# Side-chain requirements of an antibody interface with a Georgenia DUF4352 protein

The target is a DUF4352 domain-containing protein from Georgenia, possibly a single domain of it: MDETADFGTGLTVSLTEIVPVQGVARAPGEIAGPALAVTVEATNSSAGALSLDGVTVFVSYGQDRTPATDFEQGSAPLRGDLAAGSSATGTYVFAVPEDRRDDVRVEISYTGAAPTVAFGGSVD

The starting binder is an antibody Fv: VH: QVQLQQSGPELVRPGASVKMSCKASGYPYYMNVIHWVKQRPGQALEWIGMINLYSGSSTLNQKFRGKATLNVDKSSNTAYMQLSSLTSEDSAVYYCARLLPLNSYWGQGTTLTVSS VL: DIQMTQSPASLSASVGETVTITCRASENIQKQLTWYQQKQGKSPQLLVYNADELGEGVPSRFSGSGSGTQFSLKINSLQPEDFGGYFCQHNYSKNPTFGGGTKLEVK

The prefixes H: and L: mark the binder's heavy and light chains, unprefixed residues belong to the target, and numbering is sequential along each chain. All structures and effects are computational predictions, untested by experiment.

The site combines strands and loops. CDR-H1 lies along the target from L15 to P20, while CDR-H3 covers the strand residues V19, V21, A37 and T91. The light chain meets the Q73–A76 loop, R79, and the strand residues E41, A88 and T89. Each step modifies the template, the best design so far.

## Step 1: H:V33L + L:Q32Y + L:Y49L + L:K94R

In the template, H:V33 rests on E17 and bonds to it through its backbone, L:Q32 hydrogen-bonds to the T89 backbone, L:Y49 bonds to Q73, and L:K94 lies against E41. The set is predicted to destabilize the complex severely, leaving no reliable binding mode. Removing the polar groups of L:Q32 and L:Y49 may contribute, although no change is isolated.

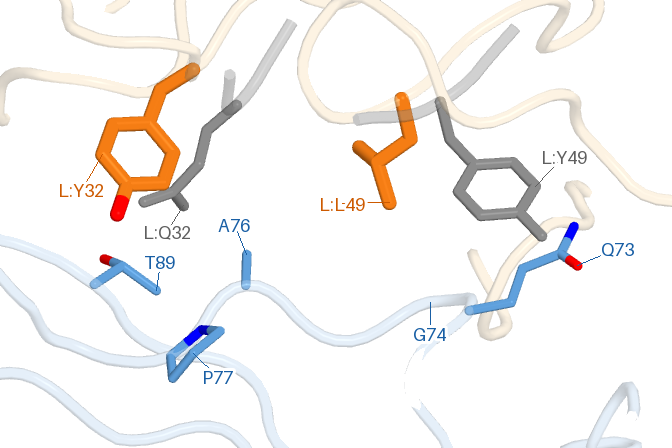
L:Q32Y and L:Y49L overlaid on the template's pose near Q73, G74 and T89, with old side chains gray, new ones orange and target residues blue. These views use one predicted model apiece and draw its polar contacts as dashes; the text counts only contacts that most of the models share.

## Step 2: H:L102E

H:L102, in CDR-H3, packs against V21 and G74. Glutamate here is computed to be highly unfavorable, and the placement of the Fv becomes uncertain. A carboxylate would probably shed water on this nonpolar patch without finding a compensating partner.

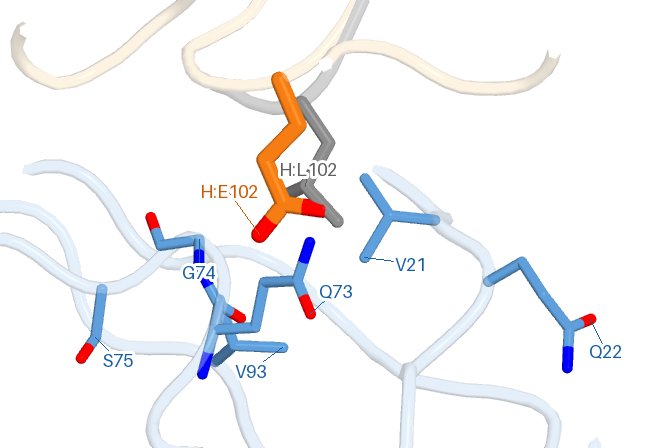
H:L102E overlaid on the template's pose beside V21 and G74.

## Step 3: H:P101L

The neighboring H:P101 sits on A37 and T91. Its replacement is predicted to destabilize the complex greatly, with no dependable pose. Since leucine is also nonpolar, the likelier causes are its greater reach or the loss of proline's restraint on the loop.

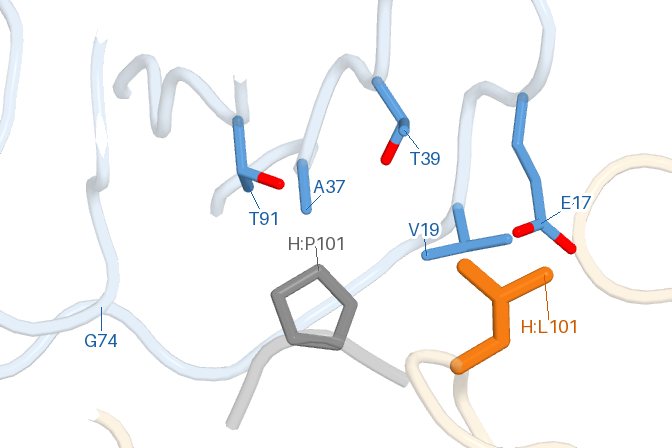
H:P101L superposed on the template's pose near A37 and T91.

## Step 4: H:Y29F + H:V33G + L:N50S + L:E53F

H:Y29 contacts P20 and H:V33 contacts E17, while L:N50 and L:E53 both hydrogen-bond to the G74 backbone. Together the changes are computed to be very unfavorable, and the docking is unresolved. Serine may be too short to reach the loop, and phenylalanine has no hydrogen-bonding group, but the heavy-chain changes could equally be responsible.

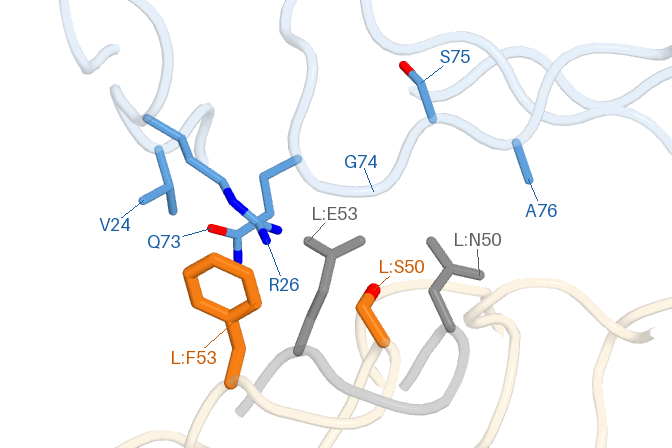
L:E53F and L:N50S beside Q73, G74 and S75.

## Step 5: H:Y27V + H:Y29S + H:Y30W + L:K94G

H:Y27 and H:Y29 both lean on P20, H:Y30 grazes I18 and S122, and L:K94 meets E41. A large destabilization is predicted, without a trustworthy structure. Aromatic rings pack well against proline, so removing both at once is one plausible cause.

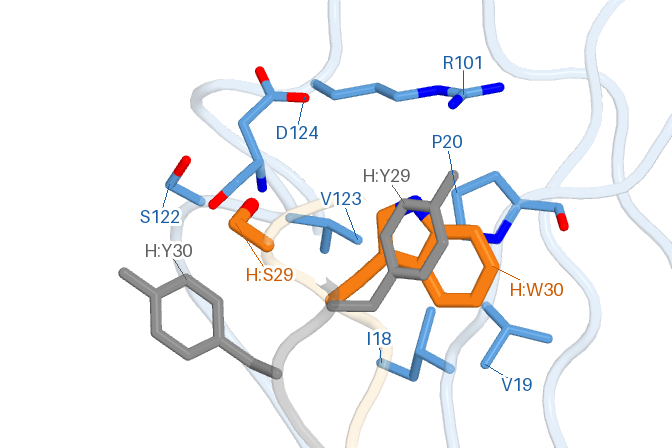
H:Y30W and H:Y29S overlaid on the template's pose near I18, P20 and S122.

## Step 6: H:Y29H + H:N32R + L:N50S + L:K94G

These changes replace the contact of H:Y29 with P20, the slight one of H:N32 with E17, the bonds of L:N50 to G74 and S75, and the packing of L:K94 on E41. The combination is computed to be strongly unfavorable and yields no credible pose. Any attraction between arginine and E17 appears insufficient to offset the losses.

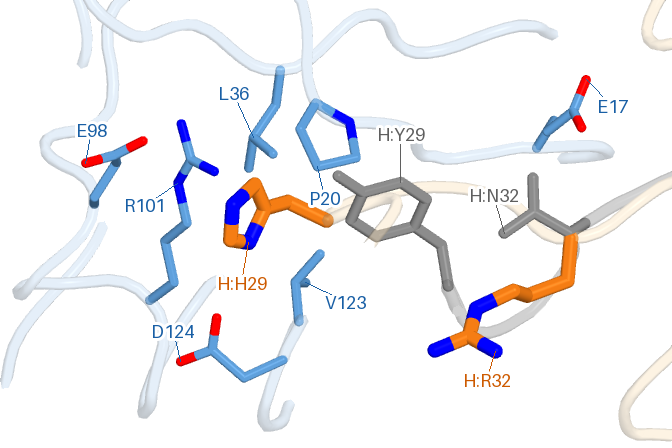
H:Y29H and H:N32R placed on the template's pose near E17 and P20.

## Step 7: H:Y29A + H:M31R + H:L100M + L:E53K

H:Y29 touches P20, H:M31 covers L15 and T16, H:L100 covers V19, and L:E53 engages Q73 and G74. The variant is predicted to destabilize the complex sharply, and its geometry is undetermined. With a ring removed, a charge added and another reversed, no single cause can be assigned.

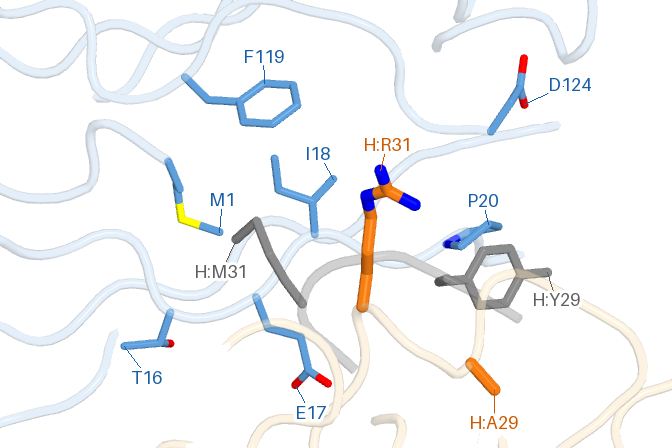
H:M31R and H:Y29A overlaid on the template's pose near T16, I18 and P20.

## Step 8: H:M31Y

Here only H:M31, lying on L15 and T16, is replaced. Tyrosine is computed to be highly unfavorable, with no well-defined binding mode. A rigid ring may fit poorly where a flexible, unbranched chain can adapt to the strand.

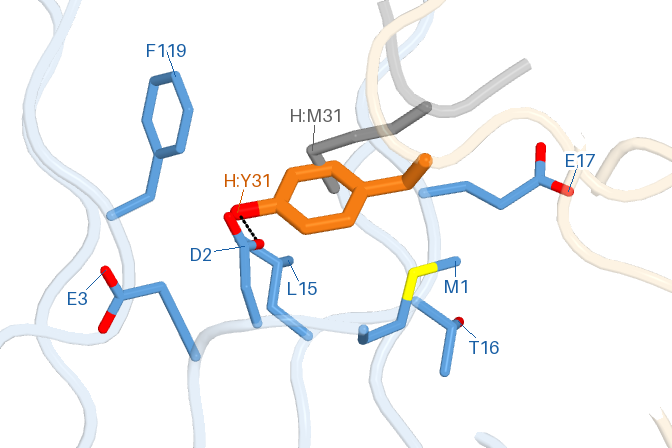
H:M31Y beside L15, T16 and E17.

## Step 9: H:V33A + L:Y92S + L:S93T

H:V33 rests on E17, L:Y92 packs against A88 and pairs its backbone with T89, and L:S93 brushes T89. The predicted destabilization is large, and the pose unreliable. Serine keeps the backbone groups, but the tyrosine ring may be needed to hold them in place; the truncation at H:33 could also matter.

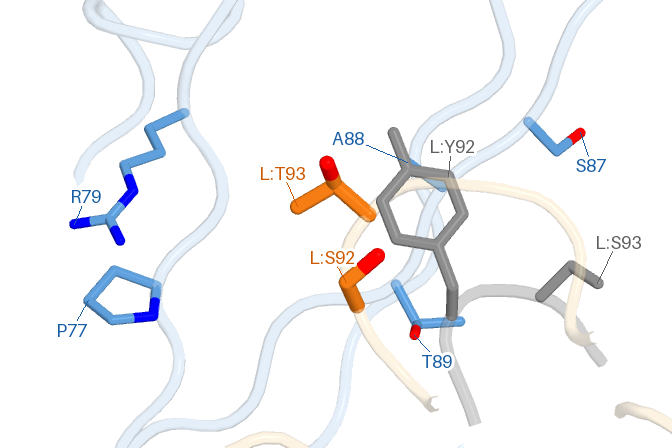
L:Y92S and L:S93T near S87, A88 and T89.

## Step 10: H:P101L + L:Y49K + L:N91S + L:S93N

H:P101 contacts A37 and T91, the framework residue L:Y49 covers Q73 and G74, and L:N91 and L:S93 only skim T89. This set is computed to be very unfavorable, with no convincing placement. H:P101L had a comparable effect alone, so little can be inferred about the light-chain changes.

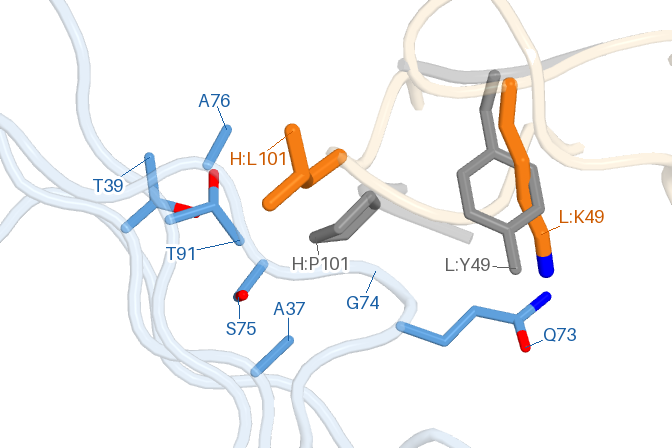
H:P101L and L:Y49K superposed on the template's pose near A37, Q73 and T91.

## Step 11: H:Y30N

H:Y30 makes only glancing contact with I18 and S122. Asparagine is predicted to destabilize the complex severely, leaving the docking uncertain. Those contacts do not explain so large an effect; the ring may help to shape CDR-H1.

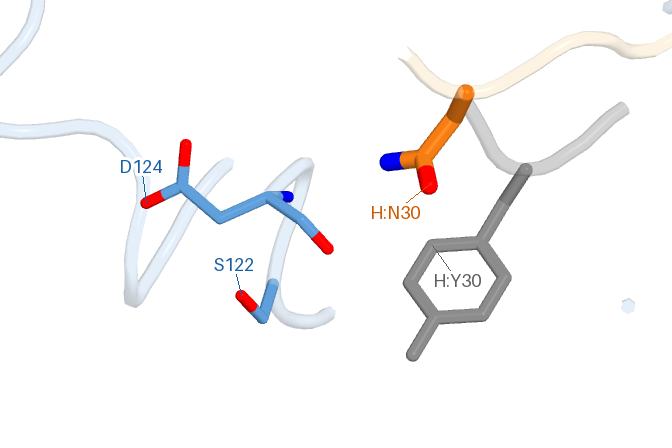
H:Y30N overlaid on the template's pose near S122 and D124.

## Step 12: H:V33N

H:V33 packs against E17 but can hydrogen-bond to it only through the backbone. The change is predicted to stabilize the complex, and the variant becomes the template. H:N33 bonds to E17 through its side chain, although L:E53 loses its bond to G74. The amide probably suits the carboxylate better than valine does, offering a donor that the leucine, glycine and alanine side chains tried earlier also lack.

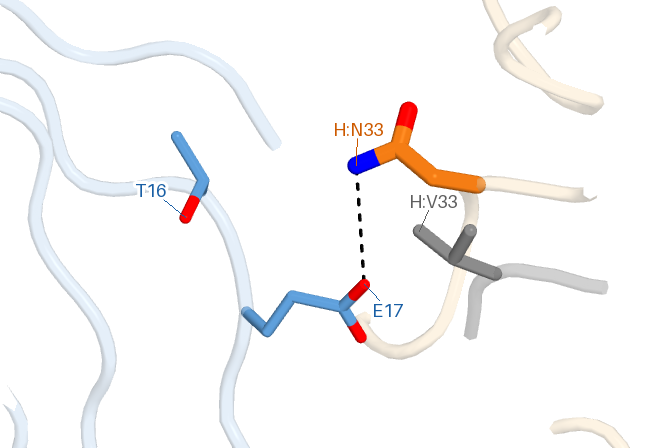
H:V33N beside T16 and E17.

## Step 13: H:M31R

In the new template, H:M31 has just a marginal contact with E17. Arginine is computed to be roughly neutral and is not adopted. H:R31 packs against M1, I18, F119 and V123, pairs its backbone with I18, and bonds to the backbones of S122 and V123. Other contacts form at T16 and V19, but H:Y30 releases I18 and H:N33 loses its bond to E17, so gains and losses seem to cancel.

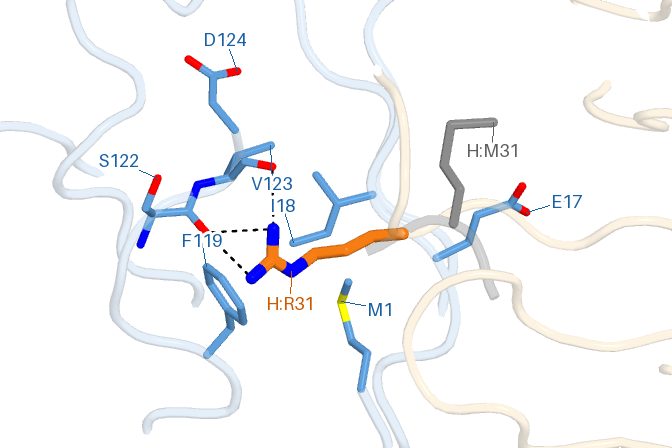
H:M31R among I18, F119, S122 and V123.

## Step 14: H:Y30M + H:N32E + H:L100S + L:N50S

H:Y30 now pairs its backbone with I18, H:N32 grazes E17, H:L100 covers V19, and L:N50 bonds to the G74 backbone. The set is predicted to destabilize the complex and is discarded. H:M30 moves to V123 as H:M31 takes over I18, the two serines scarcely reach V19 and G74, and the H:N33 bond to E17 disappears. Shortened side chains and a negative charge near E17 are both plausible causes.

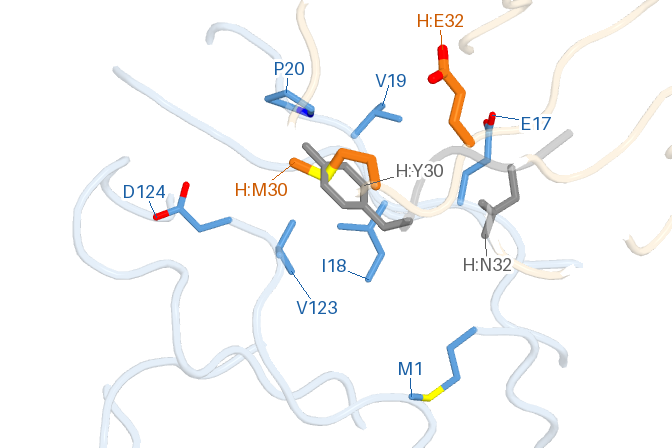
H:Y30M and H:N32E near E17, I18 and V123.

## Step 15: H:M31R + H:L100I + L:Q30N

H:M31 lightly touches E17, H:L100 packs on V19, and L:Q30 lies against R79 and bonds to its backbone. Computed to be favorable, all three changes enter the template. H:R31 takes over the I18 backbone pairing from H:Y30 and reaches M1 and F119, H:I100 spans E17 and V19, and L:N30 preserves both R79 interactions. H:N52 gains a bond to the T16 backbone, while H:N33 loses its bond to E17. Because H:M31R alone was neutral, the gain probably needs at least one of its companions, perhaps through the broader packing of isoleucine.

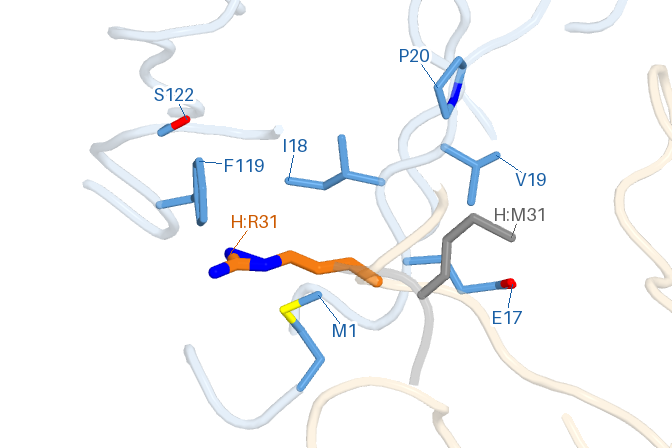
H:M31R near M1, I18 and F119.

## Step 16: H:Y29F + H:P101R + H:L102I

By now H:Y29 has no persistent contact and H:P101 only brushes T91, whereas H:L102 still covers V21 and G74. The changes are predicted to destabilize the complex greatly, with no reliable pose, and the template stands. The result is consistent with a structural role for proline, although the added charge or isoleucine's different branching could also be at fault.

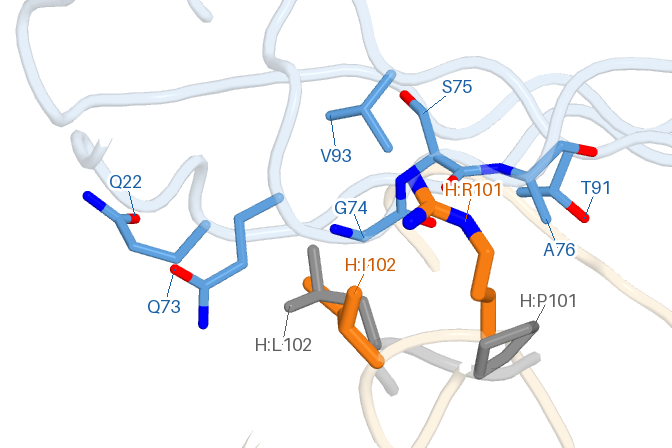
H:L102I and H:P101R overlaid on the template's pose near G74, T91 and V93.

## Step 17: H:Y29N + H:N32M + H:N103E + L:S93T

H:Y29 lacks a steady partner, H:N32 rests on V19, H:N103 rests on V21, and L:S93 skims S87 and T89. The combination is computed to be favorable and is retained. H:N29 packs against D124 and bonds to its backbone, while H:E103 keeps V21 and adds a bond to the Q22 backbone. H:M32 stays on V19, and L:T93 remains peripheral. H:N33 regains its bond to E17 as H:Y30 leaves V123 and D124. The new hydrogen bonds and a nonpolar partner for V19 may all help, but their shares cannot be separated.

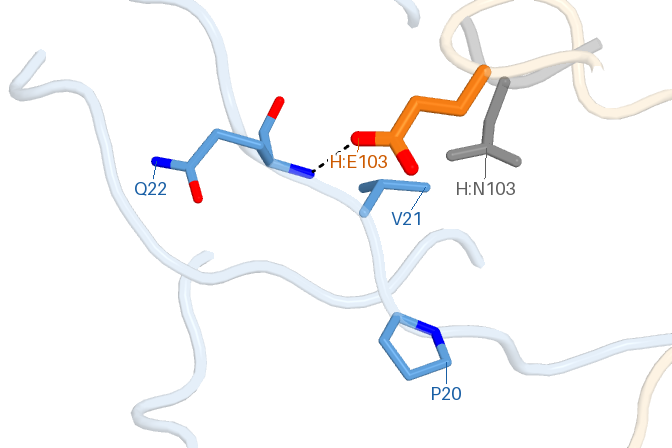
H:N103E beside P20, V21 and Q22.

## The final design and the preferences of the site

The best design is that of step 17: VH: QVQLQQSGPELVRPGASVKMSCKASGYPNYRMNIHWVKQRPGQALEWIGMINLYSGSSTLNQKFRGKATLNVDKSSNTAYMQLSSLTSEDSAVYYCARLIPLESYWGQGTTLTVSS VL: DIQMTQSPASLSASVGETVTITCRASENINKQLTWYQQKQGKSPQLLVYNADELGEGVPSRFSGSGSGTQFSLKINSLQPEDFGGYFCQHNYTKNPTFGGGTKLEVK

It carries H:Y29N + H:M31R + H:N32M + H:V33N + H:L100I + H:N103E + L:Q30N + L:S93T. Its interface is modelled with confidence, and the complex is predicted to be far more stable than the starting one.

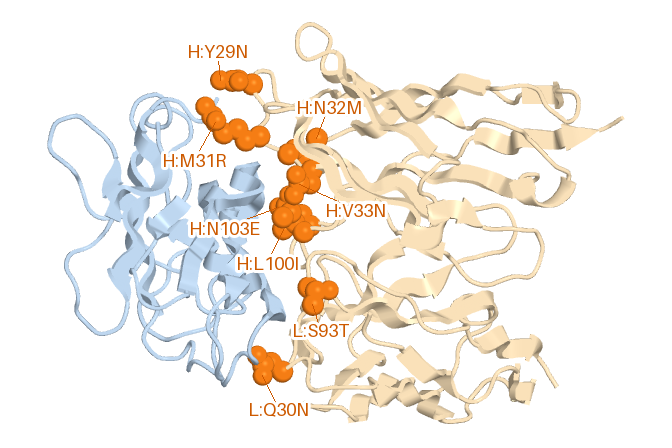
The whole final complex, with the target pale blue, the binder pale orange and side chains that differ from the start as orange spheres.

The predictions favor nonpolar cover for V19 and V21, supplied by H:M32, H:I100 and H:L102, and a side-chain donor for E17. H:N33, that donor, is the only gain isolated by a single change. Supported only in combination are H:R31 pairing with I18 and reaching F119, and the polar H:N29 and H:E103 bonding to the backbone at D124 and Q22.

The favored design also keeps the ring of H:Y27 on P20 and most of the light chain's original contacts. L:Y49, L:N50 and L:E53 hydrogen-bond to the Q73–S75 loop, L:Q32 and L:Y92 hold T89, and L:K94 forms a salt bridge with E41, though none was varied alone.

The clearest changes to avoid, each computed to be highly unfavorable by itself in the starting design, are glutamate at H:102, leucine for H:P101, tyrosine at H:31 and asparagine for H:Y30. The last cautions that a residue with little target contact may still be needed.